The binder, a nanobody, covers a patch of helices, loops and short stretches of strand where acidic side chains lie beside aromatic and aliphatic ones. The patch belongs to an FCP1 homology domain-containing protein from a viral metagenome, and the sequence shown may be a single domain of it. All structures and changes in binding described here come from a computational model that scores predicted interfaces, and none is measured.

Target: MEAIVRSKHTGMTIYVDVDRTLCTFKHVNGRKTAIPNRDVIARVNKLYDDGNTIVIYTARGRTNGKGYKELTERQLEEWGVLYHSIDYDKPLWDLLIDDKVINVYHWMQGMELPDVNMETPNASQEL

Starting nanobody: QVQLVESGGGLVQAGGSLRLSCTASGYTGSFVRMAWYRQAPGKERELVAAISIGGNTYYADSVKGRFTISRDNTKNTVSLQMDSLKPEDTAVYYCNAIRLNRELSRQEQFWGQGTQVTVSS

Modelled complex:
Amino acid sequence: MEAIVRSKHTGMTIYVDVDRTLCTFKHVNGRKTAIPNRDVIARVNKLYDDGNTIVIYTARGRTNGKGYKELTERQLEEWGVLYHSIDYDKPLWDLLIDDKVINVYHWMQGMELPDVNMETPNASQEL
Amino acid sequence: QVQLVESGGGLVQAGGSLRLSCTASGYTGSFVRMAWYRQAPGKERELVAAISIGGNTYYADSVKGRFTISRDNTKNTVSLQMDSLKPEDTAVYYCNAIRLNRELSRQEQFWGQGTQVTVSS
Repeated sequence: MEAIVRSKHTGMTIYVDVDRTLCTFKHVNGRKTAIPNRDVIARVNKLYDDGNTIVIYTARGRTNGKGYKELTERQLEEWGVLYHSIDYDKPLWDLLIDDKVINVYHWMQGMELPDVNMETPNASQEL
Repeated sequence: QVQLVESGGGLVQAGGSLRLSCTASGYTGSFVRMAWYRQAPGKERELVAAISIGGNTYYADSVKGRFTISRDNTKNTVSLQMDSLKPEDTAVYYCNAIRLNRELSRQEQFWGQGTQVTVSS
């Protein structure tokens, strides 16, 4: 007899960073090069396929020179990242303290995603 | 304006084979991913197989080794060869395609109407 109870993340809107989240950086011949993080990309694509809205959320609109949109979209396509939209205006911060956040490295090490859809006892009255 | 049209569904005995095909019309560019989903009565729709524009493939564990996805980018066609079919493969199969809308910085999904696959014991 199989256990029926399982955690499933569907119907959420999920913001995903690019730099140091979907990719890491290496210096190759003196140039900083973005290297895709295949584990994280696969996890994000699973969330996409499970029926969540994926928004790429990047500070590249603040930190990169001209052509950042074309570069970002080309990289995401080359890496096979699935998403619904991209928000280029992520604020620059050193640390975020928030209840609806997971550190990507803790996620890779087995930390579960928060159960944000379980916070509302009567959803029909809170819209 | 983009339309996906599936074909190749039908009734087949367990152990048999079917080949599904899906062609996009109303769009001449390339899709970043094409995929097949399925939905059995009383179950959630599940991803069965996917193929990226670069040729990378994904298969659900339940179909690995039995199903093969392929695409023809010239015709914007995706196919699913289904071998060694089992009754639990009975479902409506849906074609899915994703394109990049560079003007809006969005990926847009398109869905076919579905084709029935029934596998009898």

Numbering runs sequentially along each chain and follows no antibody scheme. Every edit is in the binder and is made to, and compared with, the best design so far.

## Variant 1: Arg102→Tyr

Arg102, in CDR3, forms salt bridges with the target's Glu73 and Glu77. With tyrosine in its place, the design is inferior by the score. The model cannot dock it reliably, perhaps because a rigid, neutral ring gives up the charge pairing without fitting this helix face. Arginine stays.

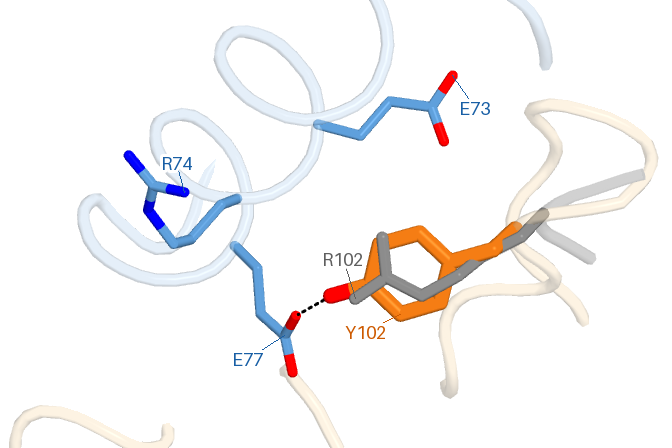
Arg102→Tyr near Glu73, Arg74 and Glu77, with the old side chain gray, the new one orange and target residues blue. In every panel, a dashed line is a polar contact in that particular model; the text follows the consensus of the predictions, so the two can differ.

## Variant 2: Gln109→Leu

Gln109, in CDR3, lies against the target's Tyr48 and hydrogen-bonds to it. Leucine brings a predicted loss and is dropped. The binder's placement becomes uncertain, possibly because this arrangement relies on a hydrogen bond that leucine's side chain cannot make.

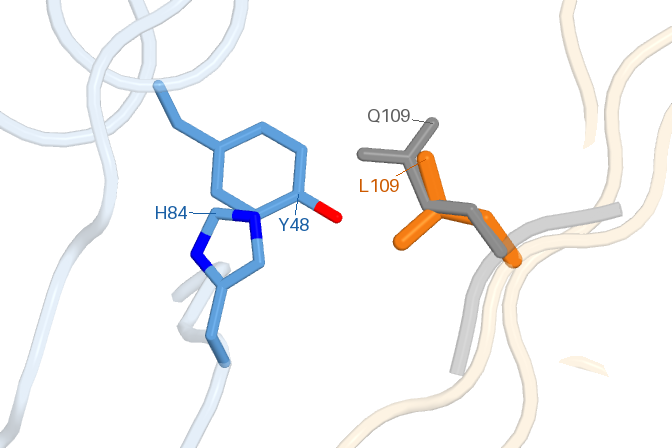
Gln109→Leu beside the target's Tyr48 and His84.

## Variant 3: Ile53→Lys

Ile53, in CDR2, only grazes the target's Glu77. The modelled interaction gets stronger with lysine, which is carried forward. Lys53 forms a salt bridge with Glu77, and its long, positive side chain probably suits the carboxylate better than a hydrocarbon does.

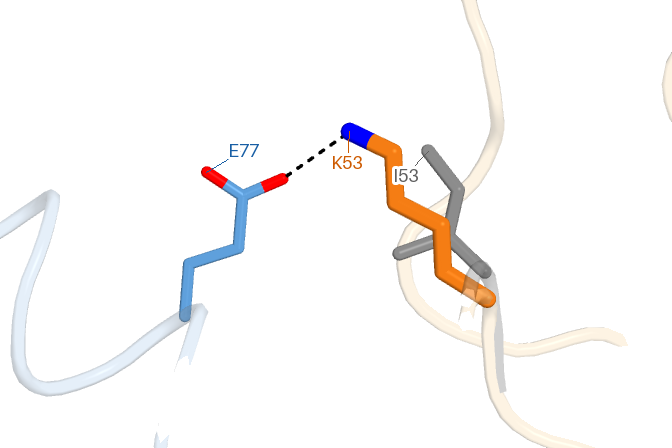
Ile53→Lys beside the target's Glu77.

## Variant 4: Arg33→Gln

Arg33, in CDR1, forms a salt bridge with the target's Asp49 and rests on Leu82. Glutamine causes a large predicted loss and is rejected. No dependable binding mode emerges; the shorter, neutral side chain may lack both the charge for Asp49 and the reach to cover Leu82.

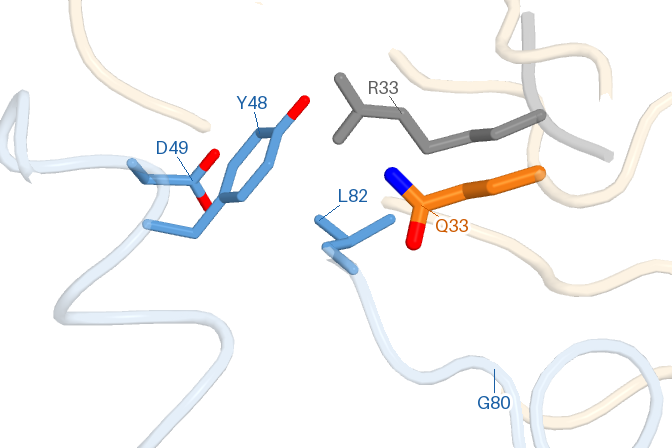
Arg33→Gln near the target's Tyr48, Asp49, Gly80 and Leu82.

## Variant 5: Arg102→Ile

With Lys53 present, the binder's Arg102 pairs only with the target's Glu77. The isoleucine variant is superior by the score and becomes the best design so far. Ile102 nestles against the target's Glu73 and Arg74, and the binder's Leu100 now meets Glu73. Lys53 may make the charge dispensable, and a compact side chain may fit better than tyrosine, although tyrosine was tested without Lys53.

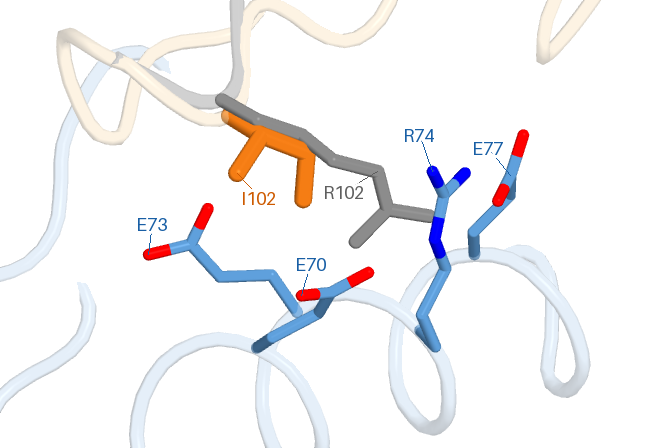
Arg102→Ile among the target's Glu70, Glu73, Arg74 and Glu77.

## Variant 6: Arg33→Gln

This edit recurs with Ile102 in place, while Arg33 still engages the target's Asp49 and Leu82. By the model, the variant is far less likely to bind. Its position on the target is again unresolved, suggesting that the CDR3 change does not relieve the dependence on Arg33, which is retained.

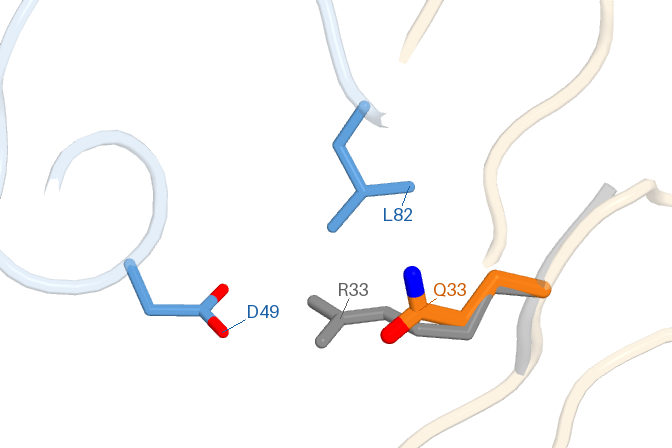
Arg33→Gln near the target's Asp49 and Leu82, with the variant laid onto the earlier design's pose.

## Variant 7: Lys53→Ser

The binder's Lys53 holds a salt bridge to the target's Glu77. With serine, the modelled interaction gets much weaker, so lysine stays. The model finds no convincing placement. Serine is short and uncharged, and with Arg102 already gone, Glu77 is probably left without a positive partner.

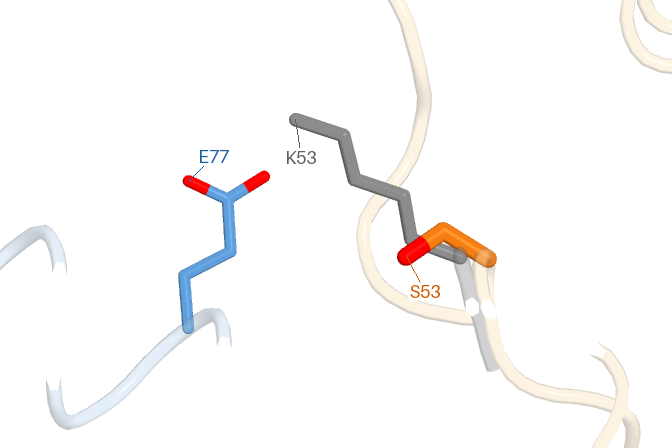
Lys53→Ser next to the target's Glu77.

## Variant 8: Gln107→Ile

The side chain of Gln107, in CDR3, hydrogen-bonds to the backbone of the target's Val81 and Tyr83 and lies against Tyr83, while its main chain bonds to that of His84. Isoleucine is far inferior by the score and is discarded. The complex cannot be modelled with confidence, likely because a nonpolar side chain leaves this loop's backbone groups unpaired.

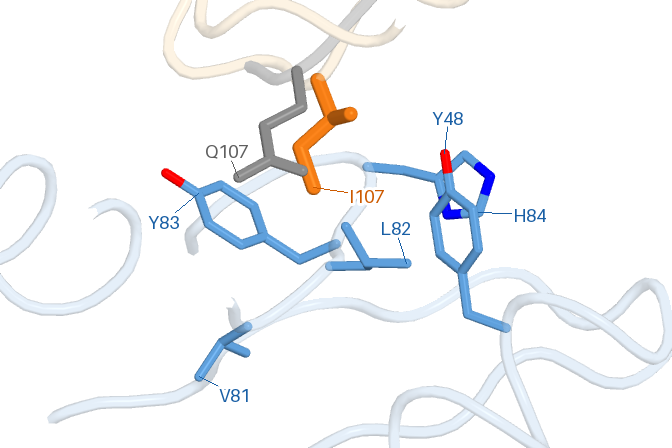
Gln107→Ile near the target's Tyr48 and Val81 to His84, with the variant laid onto the earlier design's pose.

## Variant 9: Ser105→His

Ser105, in CDR3, hydrogen-bonds to the target's Glu73 and makes a backbone-to-backbone hydrogen bond with Ile86. Histidine yields a predicted gain and is kept. It preserves both bonds and also presses against Glu73, while the binder's Ile102 reaches the target's Glu70. The ring seems to add contact surface without sacrificing polarity.

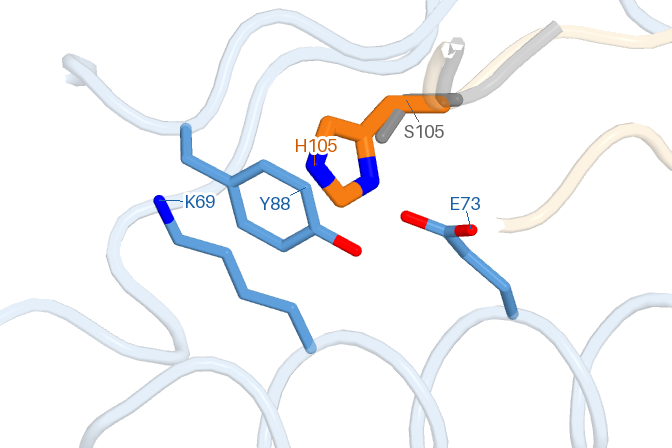
Ser105→His near the target's Lys69, Glu73 and Tyr88.

## Variant 10: Asn56→Tyr and Ile102→Arg

Asn56, in CDR2, has no lasting contact with the target, whereas Ile102 touches its Glu70, Glu73 and Arg74. The double variant is more likely to bind, by the model, and both edits carry forward.

Tyr56 settles against the target's Pro36, Arg38, Glu78 and Trp79, and Arg102 regains its salt bridge with Glu77. The binder shifts: its Ser52 engages Glu78 and Trp79, and its framework Tyr37 leans on Asp49. Its Arg33 and Leu47 let go of Asp49, and its Ile98 leaves Tyr48. The new aromatic contact plausibly outweighs these losses, but neither edit is isolated.

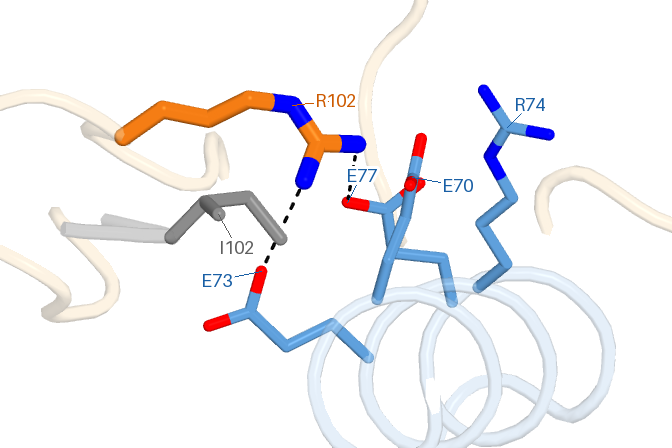
Ile102→Arg among the target's Glu70, Glu73, Arg74 and Glu77.

## Variant 11: Val32→Ala, Leu100→Pro and Arg106→Gln

Val32, in CDR1, touches the target's Glu77. In CDR3, Leu100 touches Glu73 and Arg106 has no consistent partner. Together the edits are superior by the score, giving a new best design so far.

Ala32 and Pro100 both sit against Glu77, and Gln106 brushes the target's Tyr83, His84 and Ser85. The binder's His105 picks up contact with Glu73 and Ile86, including the backbone hydrogen bond. Smaller side chains and a proline-stiffened loop may seat CDR3 better, though the contributions cannot be separated.

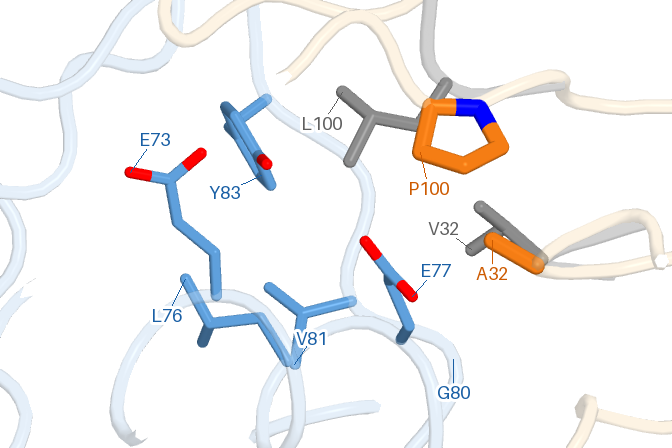
Val32→Ala and Leu100→Pro near the target's Glu73, Leu76, Glu77, Gly80, Val81 and Tyr83.

## Variant 12: Ser52→His and Tyr56→Trp

In CDR2, Ser52 hydrogen-bonds to the backbone of the target's Glu78 and touches Trp79, while Tyr56 covers Pro36, Arg38, Glu78 and Trp79. The result is a large predicted loss, and neither edit is kept.

His52 lies against the target's Gly80 and Leu82 instead, and Trp56 misses Pro36. The binder's Gly54 loses its backbone bond to Glu78, and older contacts, including Arg33 with Asp49, return. The bulkier pair may push CDR2 out of place; either edit could be responsible.

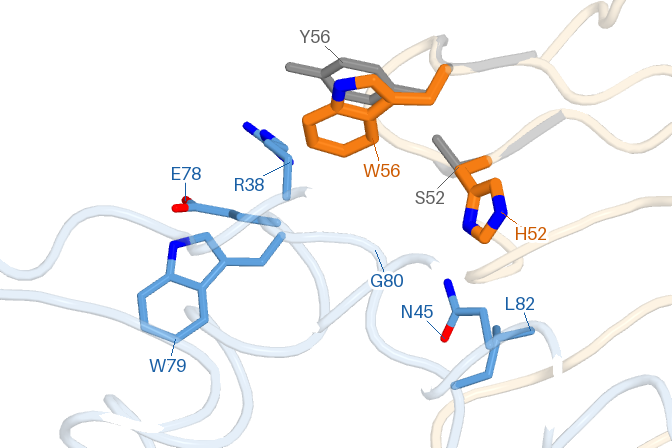
Ser52→His and Tyr56→Trp near the target's Arg38, Asn45, Glu78, Trp79, Gly80 and Leu82, with the old binder laid onto the new pose.

## Variant 13: His105→Lys and Gln106→Ser

The binder's His105 hydrogen-bonds to the target's Glu73 and the Ile86 backbone, and lies against both residues and Tyr88. Gln106 skims Tyr83, His84 and Ser85. The score is essentially unchanged, so the best design so far stands. Lys105 keeps the same partners, now with a salt bridge to Glu73, and Ser106 remains peripheral. Lysine appears able to do histidine's job.

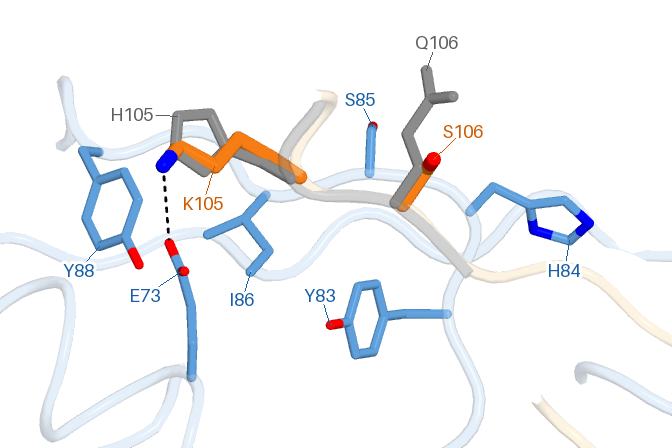
His105→Lys and Gln106→Ser near the target's Glu73, Tyr83 to Ile86, and Tyr88.

## Variant 14: Gly54→His and His105→Asn

Gly54, in CDR2, bonds backbone to backbone with the target's Glu78, and His105 spans Glu73, Ile86 and Tyr88. The modelled interaction becomes much weaker, and the pair is dropped. No trustworthy complex is obtained. Histidine may crowd the close approach that glycine allows, or asparagine may cover too little surface, but the effects are confounded.

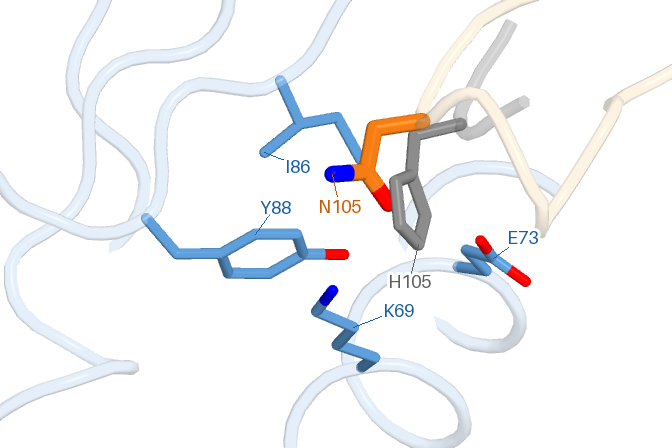
His105→Asn near the target's Lys69, Glu73, Ile86 and Tyr88.

## Variant 15: Gln109→Met

The binder's Gln109 now makes only glancing contact with the target's Tyr48. Methionine gives no clear predicted gain or loss and is not adopted. It does lie against the ring, yet this contact does not show in the outcome. With the hydrogen bond already gone, the position may matter less than when leucine was tried.

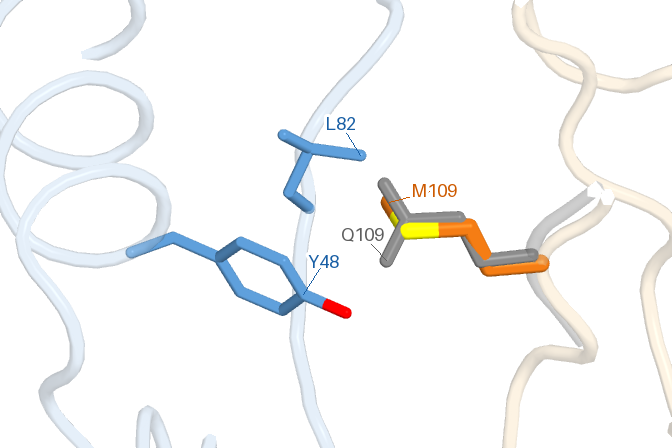
Gln109→Met beside the target's Tyr48 and Leu82.

## Variant 16: Ser52→Gly

The binder's Ser52 still bonds to the target's Glu78 backbone and touches Trp79. With glycine, the design is much less likely to bind, by the model, and serine stays.

Gly52 makes no persistent contact. The binder's Ala32 and Lys53 no longer lie against Glu77, while its Arg33 returns to Asp49 and Ile98 to Tyr48. Taken with variant 12, this suggests that a small side chain bearing a hydroxyl holds CDR2 in its shifted position.

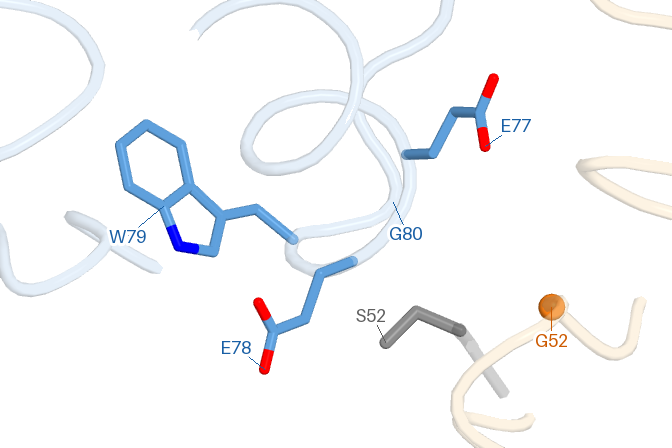
Ser52→Gly near the target's Glu77, Glu78, Trp79 and Gly80.

## The final design

Variant 11 is the best overall, far superior to the start by the score and with a confidently predicted interface. It carries Val32→Ala, Ile53→Lys, Asn56→Tyr, Leu100→Pro, Ser105→His and Arg106→Gln.

Final nanobody: QVQLVESGGGLVQAGGSLRLSCTASGYTGSFARMAWYRQAPGKERELVAAISKGGYTYYADSVKGRFTISRDNTKNTVSLQMDSLKPEDTAVYYCNAIRPNRELHQQEQFWGQGTQVTVSS

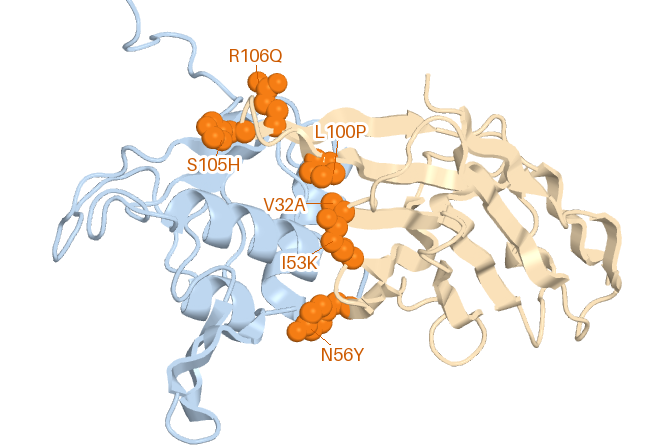
The final complex, with the target pale blue, the binder pale orange and side chains that differ from the start as orange spheres.

On the target's acidic helix, the predictions favor positive charge at Glu77, supplied by the binder's Lys53 and Arg102, and a sizeable hydrogen-bond donor at binder position 105, histidine or lysine, facing Glu73. The target's backbone offers further anchors: Glu78 for Ser52 and Gly54, and Val81 and Tyr83 for the amide of Gln107. The binder's Tyr56 covers the patch around the target's Trp79, a contact adopted together with Arg102. Arg33 is best retained, although it ends up touching only the target's Leu82 and was not retested after the shift.

The predictions disfavor short, neutral replacements at binder positions 33 and 53, a nonpolar side chain at 107 and loss of the hydroxyl at 52. Added bulk at 52, 54 or 56 is also suspect, though it was tested only in paired edits.